How can a small helical protein grip a surface that mixes charged side chains, exposed loop backbone and greasy patches? Polar groups must trade water for a new partner, while nonpolar ones need a close fit. Our site belongs to FMN reductase (NADPH) from Brevibacterium, and our binder is an 85-residue minibinder. Every structure and outcome here is computed, and none comes from an assay.

Target sequence: MPRIVLLNGSPSTRSSTEALLIHVADDLRMHGYDTTLMNLRSLPAEALLLARTDQPQLAAALTEVQAADALVVGTPVYQASYSGLLKTFCDMLPVGVLRGVPVLPLLTGGSDGHILALDHGLKPLLSTLGATSIAAGRFINSAHISAGAGVISPGAAAEVSGLTCTGWRRFRSFWFVCAGQRVGLGRGG

Starting binder: SKSLIQRLASQIRSRAAMIREMMQGGDPEELEEMVKMFSDRYEYMREQYKELVKEGSPNSEEEKKEFEDASKVFEEALEEYKKLQ

Co-folded model of the target and the binder:
Amino acid sequence: MPRIVLLNGSPSTRSSTEALLIHVADDLRMHGYDTTLMNLRSLPAEALLLARTDQPQLAAALTEVQAADALVVGTPVYQASYSGLLKTFCDMLPVGVLRGVPVLPLLTGGSDGHILALDHGLKPLLSTLGATSIAAGRFINSAHISAGAGVISPGAAAEVSGLTCTGWRRFRSFWFVCAGQRVGLGRGG
Amino acid sequence: SKSLIQRLASQIRSRAAMIREMMQGGDPEELEEMVKMFSDRYEYMREQYKELVKEGSPNSEEEKKEFEDASKVFEEALEEYKKLQ
């Protein structure tokens, strides 16, 4: 079963970013995918800041990305870009770790004018990590997300469903969207 | 419980099986895209494996064999695909 790793780059508890990623993870599970949501804020801060990649919790998190079949990256928009927490974690990933890994980038923030953070911030970061299959992605206005309750507005929910069912590249729909209809692959076990 | 090398080997085998199944009646355009993405991922996995072995990480001979056998399975699937082109 494909494992989808979701990275939450928000340093805040009960953030709009976390609420969005919980909804995405639930939607993916309803379609038969195995998901792991990693809240990067929960990793040991000293290990993150000082790059102590042998620290057990950090090592395990880095390994999960290295073994991921697909990646969802969620971050608040800070300073017209992704969060410093996300950057700190990503700096410790191996060169080219995202080669051949489909990636869905998601941004949250309070202003609809932050589309450049996606194209000029987050996508270049993912490209440097080797990603060549980056979905269009989305900026989701935080006003459409009820943080802490894990609830998003009907409009935001529809937008997310479009991203997970039809917004990804065609071959991703083969084993993400059509998992129950995969030709012969689900019958081995 | 499984090491990174064993997890990568398992993924390589699964992706080889997916290519072979798609060759049996899947959409040719979807197959071409799958082969491109999976080959790119496979090259990364080979590079990662070489670095882990070079670093002298505690990797048993059994784990190394597991990865090399999985690599052979994938490369055979890729050759079968190329013959259909």
């Amino acid at each position: 079963m494909p494992r989808i790793v979701l990275l939450n780059g928000s340093p805040s508890t009960r953030s709009s970013t976390e609420a969005l990623l919980i909804h995405v993870a639930d939607d993916l599970r309803m379609h038969g995918y195995d998901t792991t949501l990693m809240n990067l804020r929960s990793l040991p801060a000293e290990a993150l800041l000082l790059a102590r990649t042998d620290q057990p919790q950090l090592a395990a998190a880095l390994t999960e990305v290295q073994a991921a079949d697909a990646l969802v990256v969620g971050t608040p928009v800070y300073q017209a870009s992704y969060s410093g927490l996300l950057k700190t974690f990503c700096d410790m990933l191996p060169v080219g770790v995202l080669r051949g890994v489909p990636v869905l980038p998601l941004l949250t923030g309070g202003s609809d004018g932050h589309i450049l953070a996606l194209d000029h911030g987050l996508k270049p970061l993912l490209s440097t990590l080797g990603a060549t299959s980056i979905a269009a992605g989305r900026f989701i206005n935080s006003a459409h997300i009820s943080a802490g309750a894990g609830v998003i507005s009907p409009g935001a929910a529809a937008e997310v469903s479009g991203l997970t069912c039809t917004g990804w590249r065609r071959f991703r729909s083969f084993w993400f969207v059509c998992a129950g209809q995969r030709v012969g692959l689900g019958r081995g076990g | 419980s499984k090491s990174l090398i064993q997890r990568l080997a398992s993924q390589i085998r699964s992706r080889a099986a997916m290519i072979r199944e798609m060759m049996q009646g899947g959409d040719p355009e979807e197959l071409e895209e799958m082969v491109k993405m999976f080959s790119d991922r496979y090259e990364y996995m080979r590079e990662q494996y070489k670095e882990l072995v070079k670093e002298g990480s505690p990797n048993s001979e059994e784990e190394k064999k597991e990865f090399e056998d999985a690599s052979k399975v994938f490369e055979e699937a890729l050759e079968e695909y190329k013959k259909l082109q």

Each candidate makes one substitution in the best design so far and is judged against it. Only predicted gains are carried forward.

Problem: The binder's V73, in helix 3, has no steady contact with the target. What follows from V to I at position 73?

Solution: The substitution is predicted to be neutral. I73 also stays out of the interface, so its extra carbon probably has nothing to offer the target.

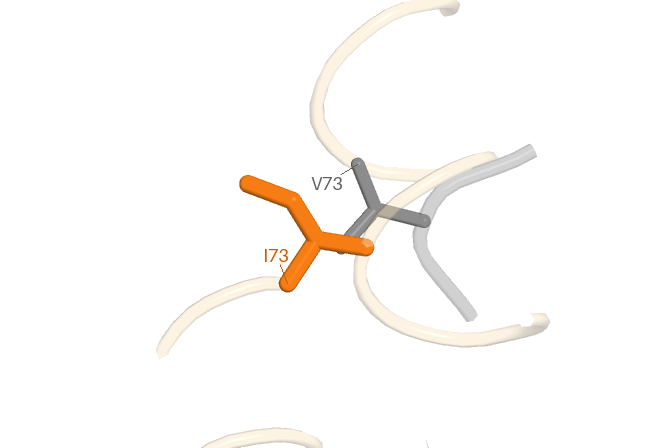
V to I at position 73, with the old side chain gray and the new one orange; target residues, blue in these close-ups, are too distant to appear here. In every panel, a dashed line is a polar contact in that particular model; some don't hold up in repeat predictions, and the text doesn't count them.

Problem: In helix 1, the binder's R7 forms a salt bridge with target E64 but lies near the like charge of target R3. How does R to N at position 7 fare?

Solution: It brings a large predicted loss. N7 rests against target A67, and binder R41 loses its hydrogen bond to the backbone of target R99. Binder E33 and E43 gain salt bridges to target R170 and R99, respectively, but these apparently cannot repay that bond and the missing bridge to E64.

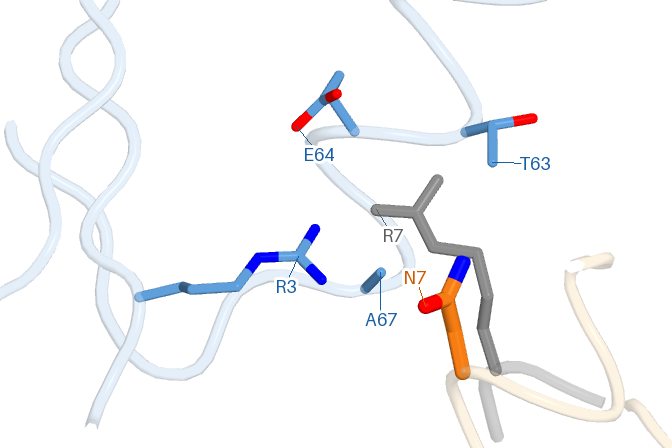
R to N at position 7, beside target R3, T63, E64 and A67.

Problem: From helix 2, binder R41 hydrogen-bonds to the backbone of target Q66, V97 and R99 and lies against G100 and V101. What does Q offer in a change of R to Q at position 41?

Solution: The change is predicted to be strongly deleterious, and the binder can no longer be placed reliably on the target. Glutamine is shorter and uncharged, and probably cannot span the backbone oxygens that arginine reaches.

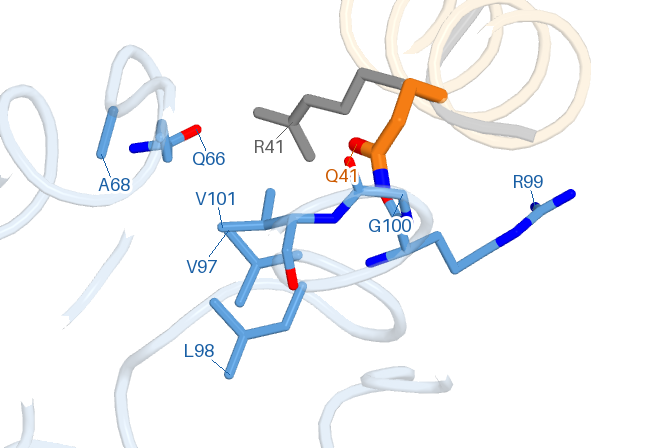
R to Q at position 41, laid onto the earlier design's pose, with target Q66, A68 and V97 through V101.

Problem: Binder Q48, further along helix 2, hydrogen-bonds to target Q66. What do you expect of Q to R at position 48?

Solution: This is a predicted gain, and R48 is carried forward. It still hydrogen-bonds to target Q66, so the contacts alone do not explain the difference. Arginine's longer reach may allow better geometry.

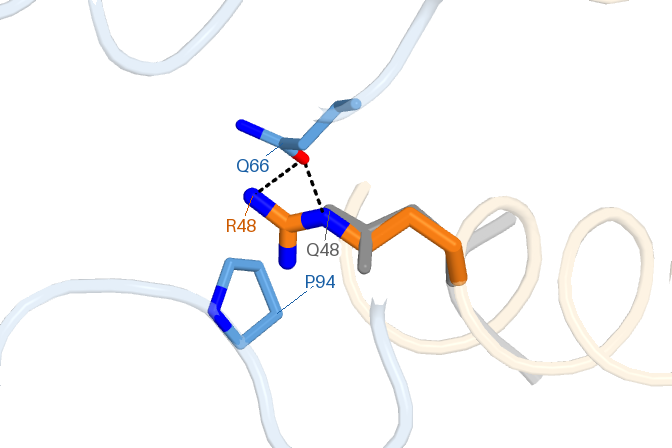
Q to R at position 48, with target Q66 and P94.

Problem: Binder S1 sits in the opening loop without a steady target partner. What is the effect of S to D at position 1?

Solution: Predicted binding is essentially unchanged. D1 finds no partner either, and its charge presumably faces water.

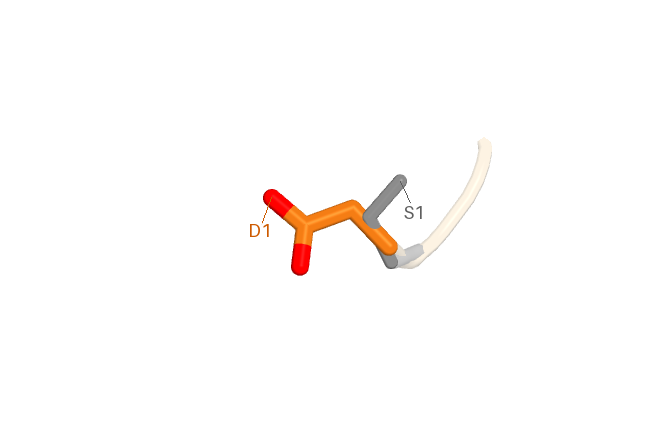
S to D at position 1, with no target residue near enough to draw.

Problem: Binder L8, in helix 1, only grazes target Q66 and A67. What happens with L to F at position 8?

Solution: The substitution is predicted to be beneficial, and F8 joins R48. The ring merely brushes target Q66, while binder L4 gains contact with target A67. The larger side chain may adjust how the helix sits, though its own contacts explain little.

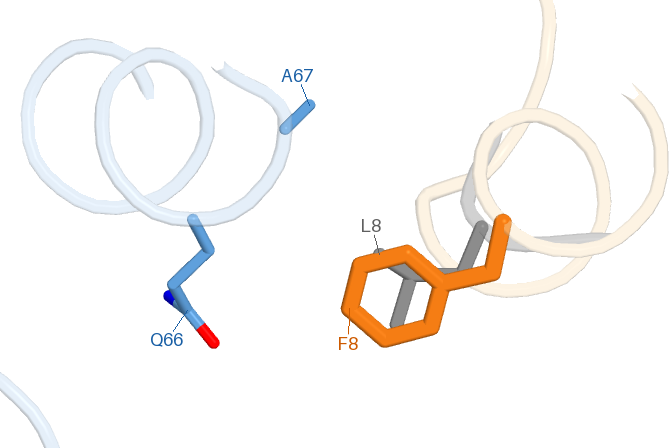
L to F at position 8, near target Q66 and A67.

Problem: Binder Y44, in helix 2, lies against the target loop at G96, V97 and R99. How does that loop receive Y to W at position 44?

Solution: A predicted gain results, and W44 is kept. It retains those contacts, extends to target Q66 and P94, and hydrogen-bonds to the backbone of V95 and G96. Binder M18 also picks up target C178. The broad indole ring, with its hydrogen-bond donor, likely suits a loop that offers both packing surface and exposed backbone.

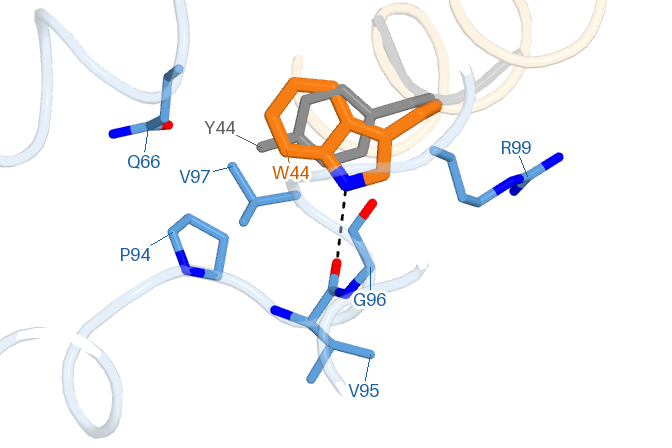
Y to W at position 44, with target Q66, P94, V95, G96, V97 and R99.

Problem: With F8, W44 and R48 in place, binder R41 still bonds to the backbone of target Q66, V97 and R99 and touches G100 and V101. What does R to Q at position 41 do in this setting?

Solution: Again the predicted loss is large. This time Q41 settles against target G100 and hydrogen-bonds to its backbone, while binder Q11 gains a hydrogen bond to target D69. These seem a poor replacement for arginine's network, even with improved surroundings.

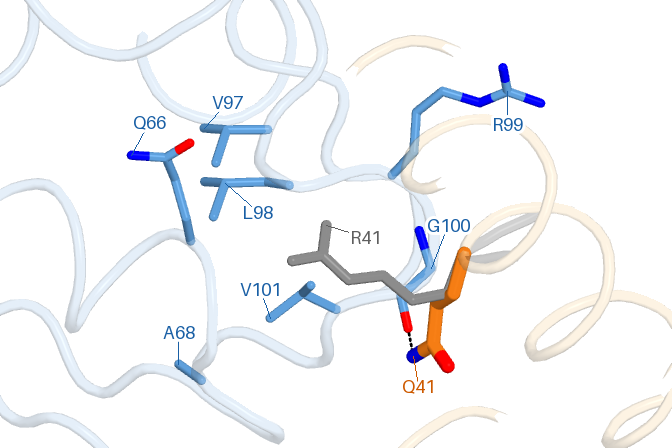
R to Q at position 41, among target Q66, A68 and V97 through V101.

Problem: Binder E30, in helix 2, hydrogen-bonds to target S173 and leans on F174. What comes of E to T at position 30?

Solution: There is neither a predicted gain nor a loss. T30 keeps the contact with target F174 but drops the hydrogen bond, which may be worth little more than a bond to water.

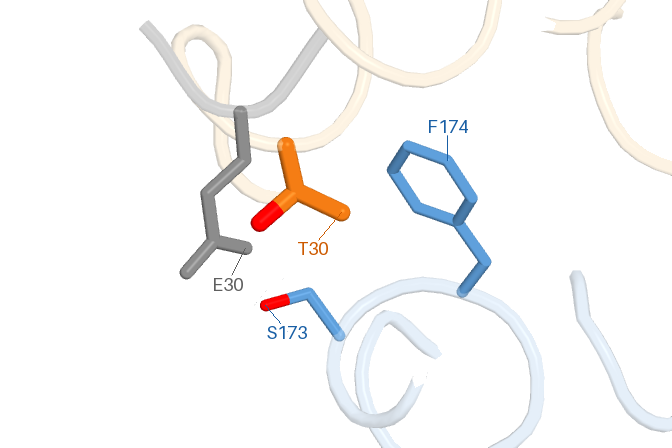
E to T at position 30, beside target S173 and F174.

Problem: Binder K2, in the opening loop, makes no lasting target contact. What about a charge reversal, K to E at position 2?

Solution: It is predicted to be neutral. E2 likewise has no steady partner, and although binder M18 loses touch with target C178, that contact appears dispensable.

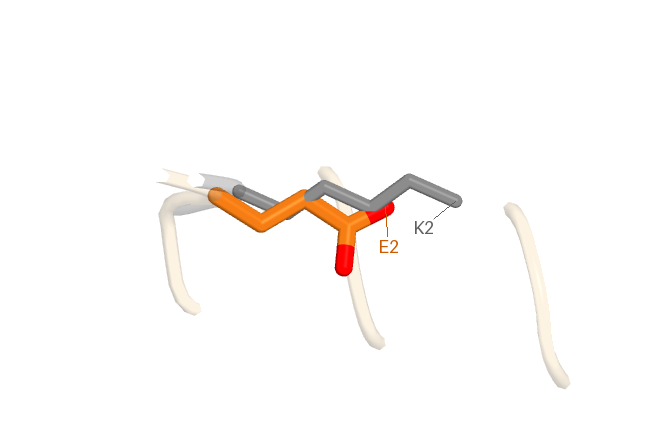
K to E at position 2, with no target residue within drawing range.

Problem: Binder E47, in helix 2, forms a salt bridge with target R99. Where does E to V at position 47 lead?

Solution: Predicted binding stays about level. V47 makes no steady target contact, and binder M18 slips off target F174. The bridge probably contributes little, as is common for ion pairs exposed to water.

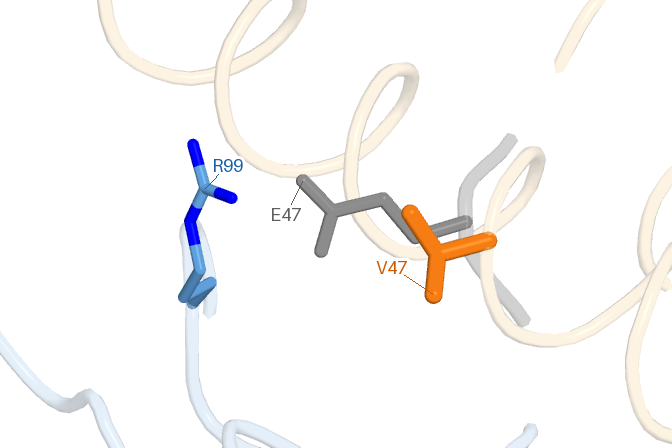
E to V at position 47, with target R99.

Problem: Binder L4, early in helix 1, nestles against target T63 and Q66. How does L to E at position 4 turn out?

Solution: This candidate suffers a large predicted loss. E4 touches only target T63. Further away, binder M18 loses target F174 and C178, and binder E33 no longer packs against target R170. A carboxylate is costly to shield from water, and putting one here may shift the whole binder.

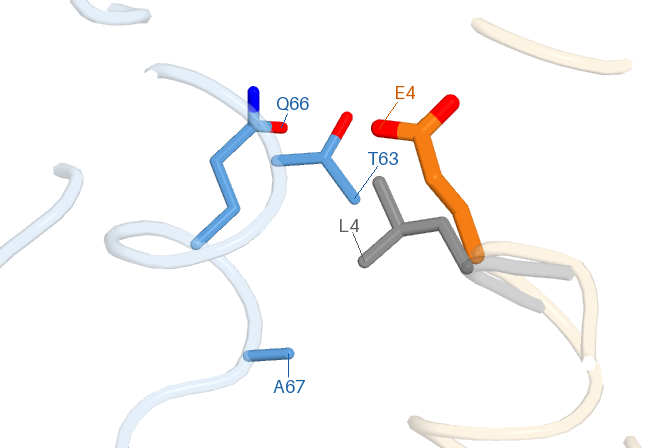
L to E at position 4, with target T63, Q66 and A67.

Problem: Recall that binder R41 bonds to the backbone of target Q66, V97 and R99, alongside G100 and V101. What would you predict for R to E at position 41?

Solution: It is predicted to be severely deleterious, and no trustworthy bound arrangement emerges. Like glutamine, glutamate lacks arginine's reach, and it would probably also set a negative charge against backbone oxygens that need donors.

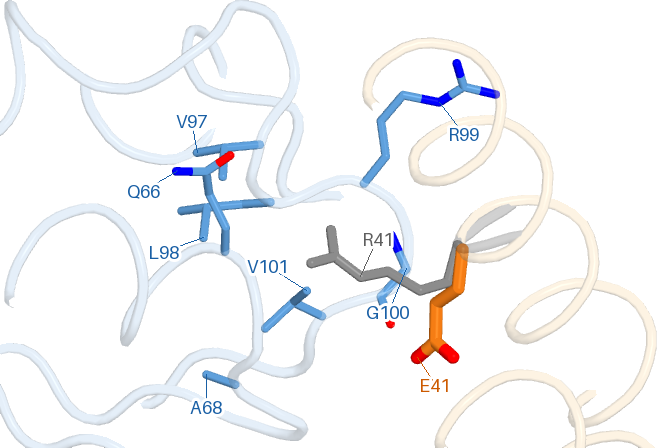
R to E at position 41, laid onto the earlier design's pose, with target Q66, A68 and V97 through V101.

Problem: Binder E47 still pairs with target R99 in the best design so far. What follows from E to R at position 47?

Solution: The substitution is predicted to be neutral. R47 now sits near the like charge of target R99, and binder M18 loses target C178. Flexible, hydrated side chains may soften the repulsion; together with the valine result, this suggests that charge matters little here.

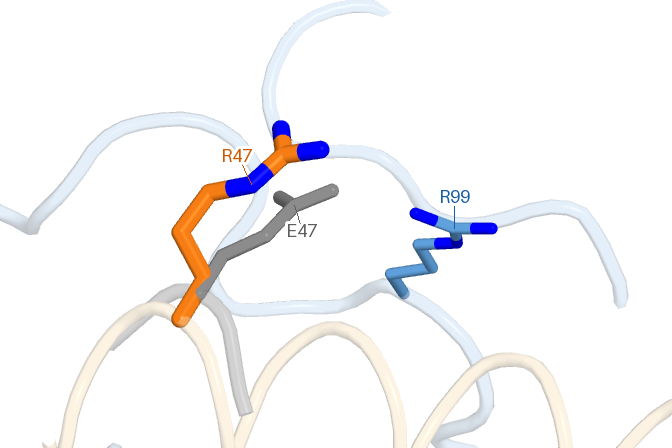
E to R at position 47, next to target R99.

Problem: Binder E30 retains its hydrogen bond to target S173 and its contact with F174. What does a smaller side chain do, with E to S at position 30?

Solution: The prediction hardly moves. S30 only skims target F174, while binder F38 gains contact with that ring. Since threonine is tolerated too, glutamate's interactions here seem optional.

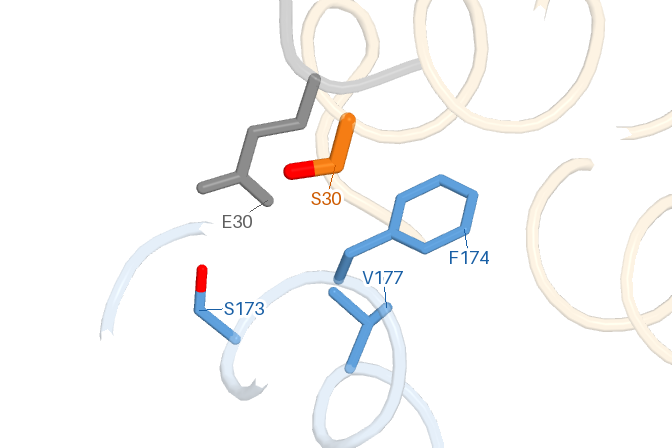
E to S at position 30, with target S173, F174 and V177.

The best design overall combines Q to R at position 48, L to F at position 8 and Y to W at position 44. Together they give a large predicted gain over the start, with a confidently modelled interface.

Final binder: SKSLIQRFASQIRSRAAMIREMMQGGDPEELEEMVKMFSDRYEWMRERYKELVKEGSPNSEEEKKEFEDASKVFEEALEEYKKLQ

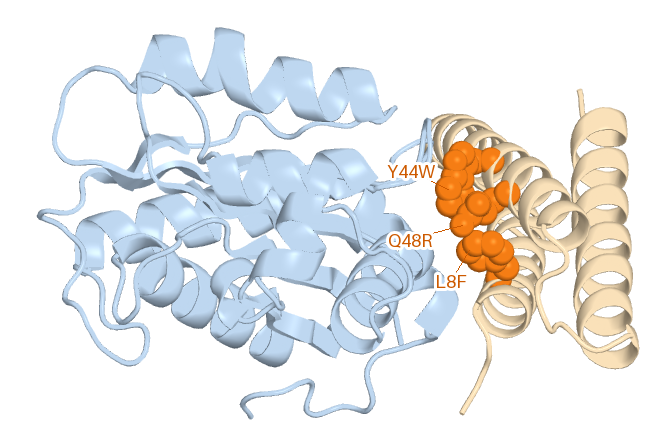
The final complex, with the target pale blue, the binder pale orange and the side chains that differ from the start as orange spheres.

What, then, does this target want? The predictions favor arginine at binder position 41, donating hydrogen bonds to the backbone of target Q66, V97 and R99. They favor tryptophan at binder position 44 against the target loop from P94 to R99, and arginine at binder position 48 beside target Q66. On the binder's first helix, they favor nonpolar leucine at position 4 against target T63 and Q66, arginine at position 7 paired with target E64, and phenylalanine at position 8, whose benefit may be indirect.

Binder M18, M34, M37 and F38 cover the target's nonpolar patch around F174 and W175, though no candidate tests them directly. Binder positions 1, 2, 30, 47 and 73 tolerate the substitutions tried, even where a hydrogen bond or salt bridge disappears. What the predictions disfavor is a shorter neutral or acidic side chain at position 41, a short amide at position 7, or a negative charge at position 4.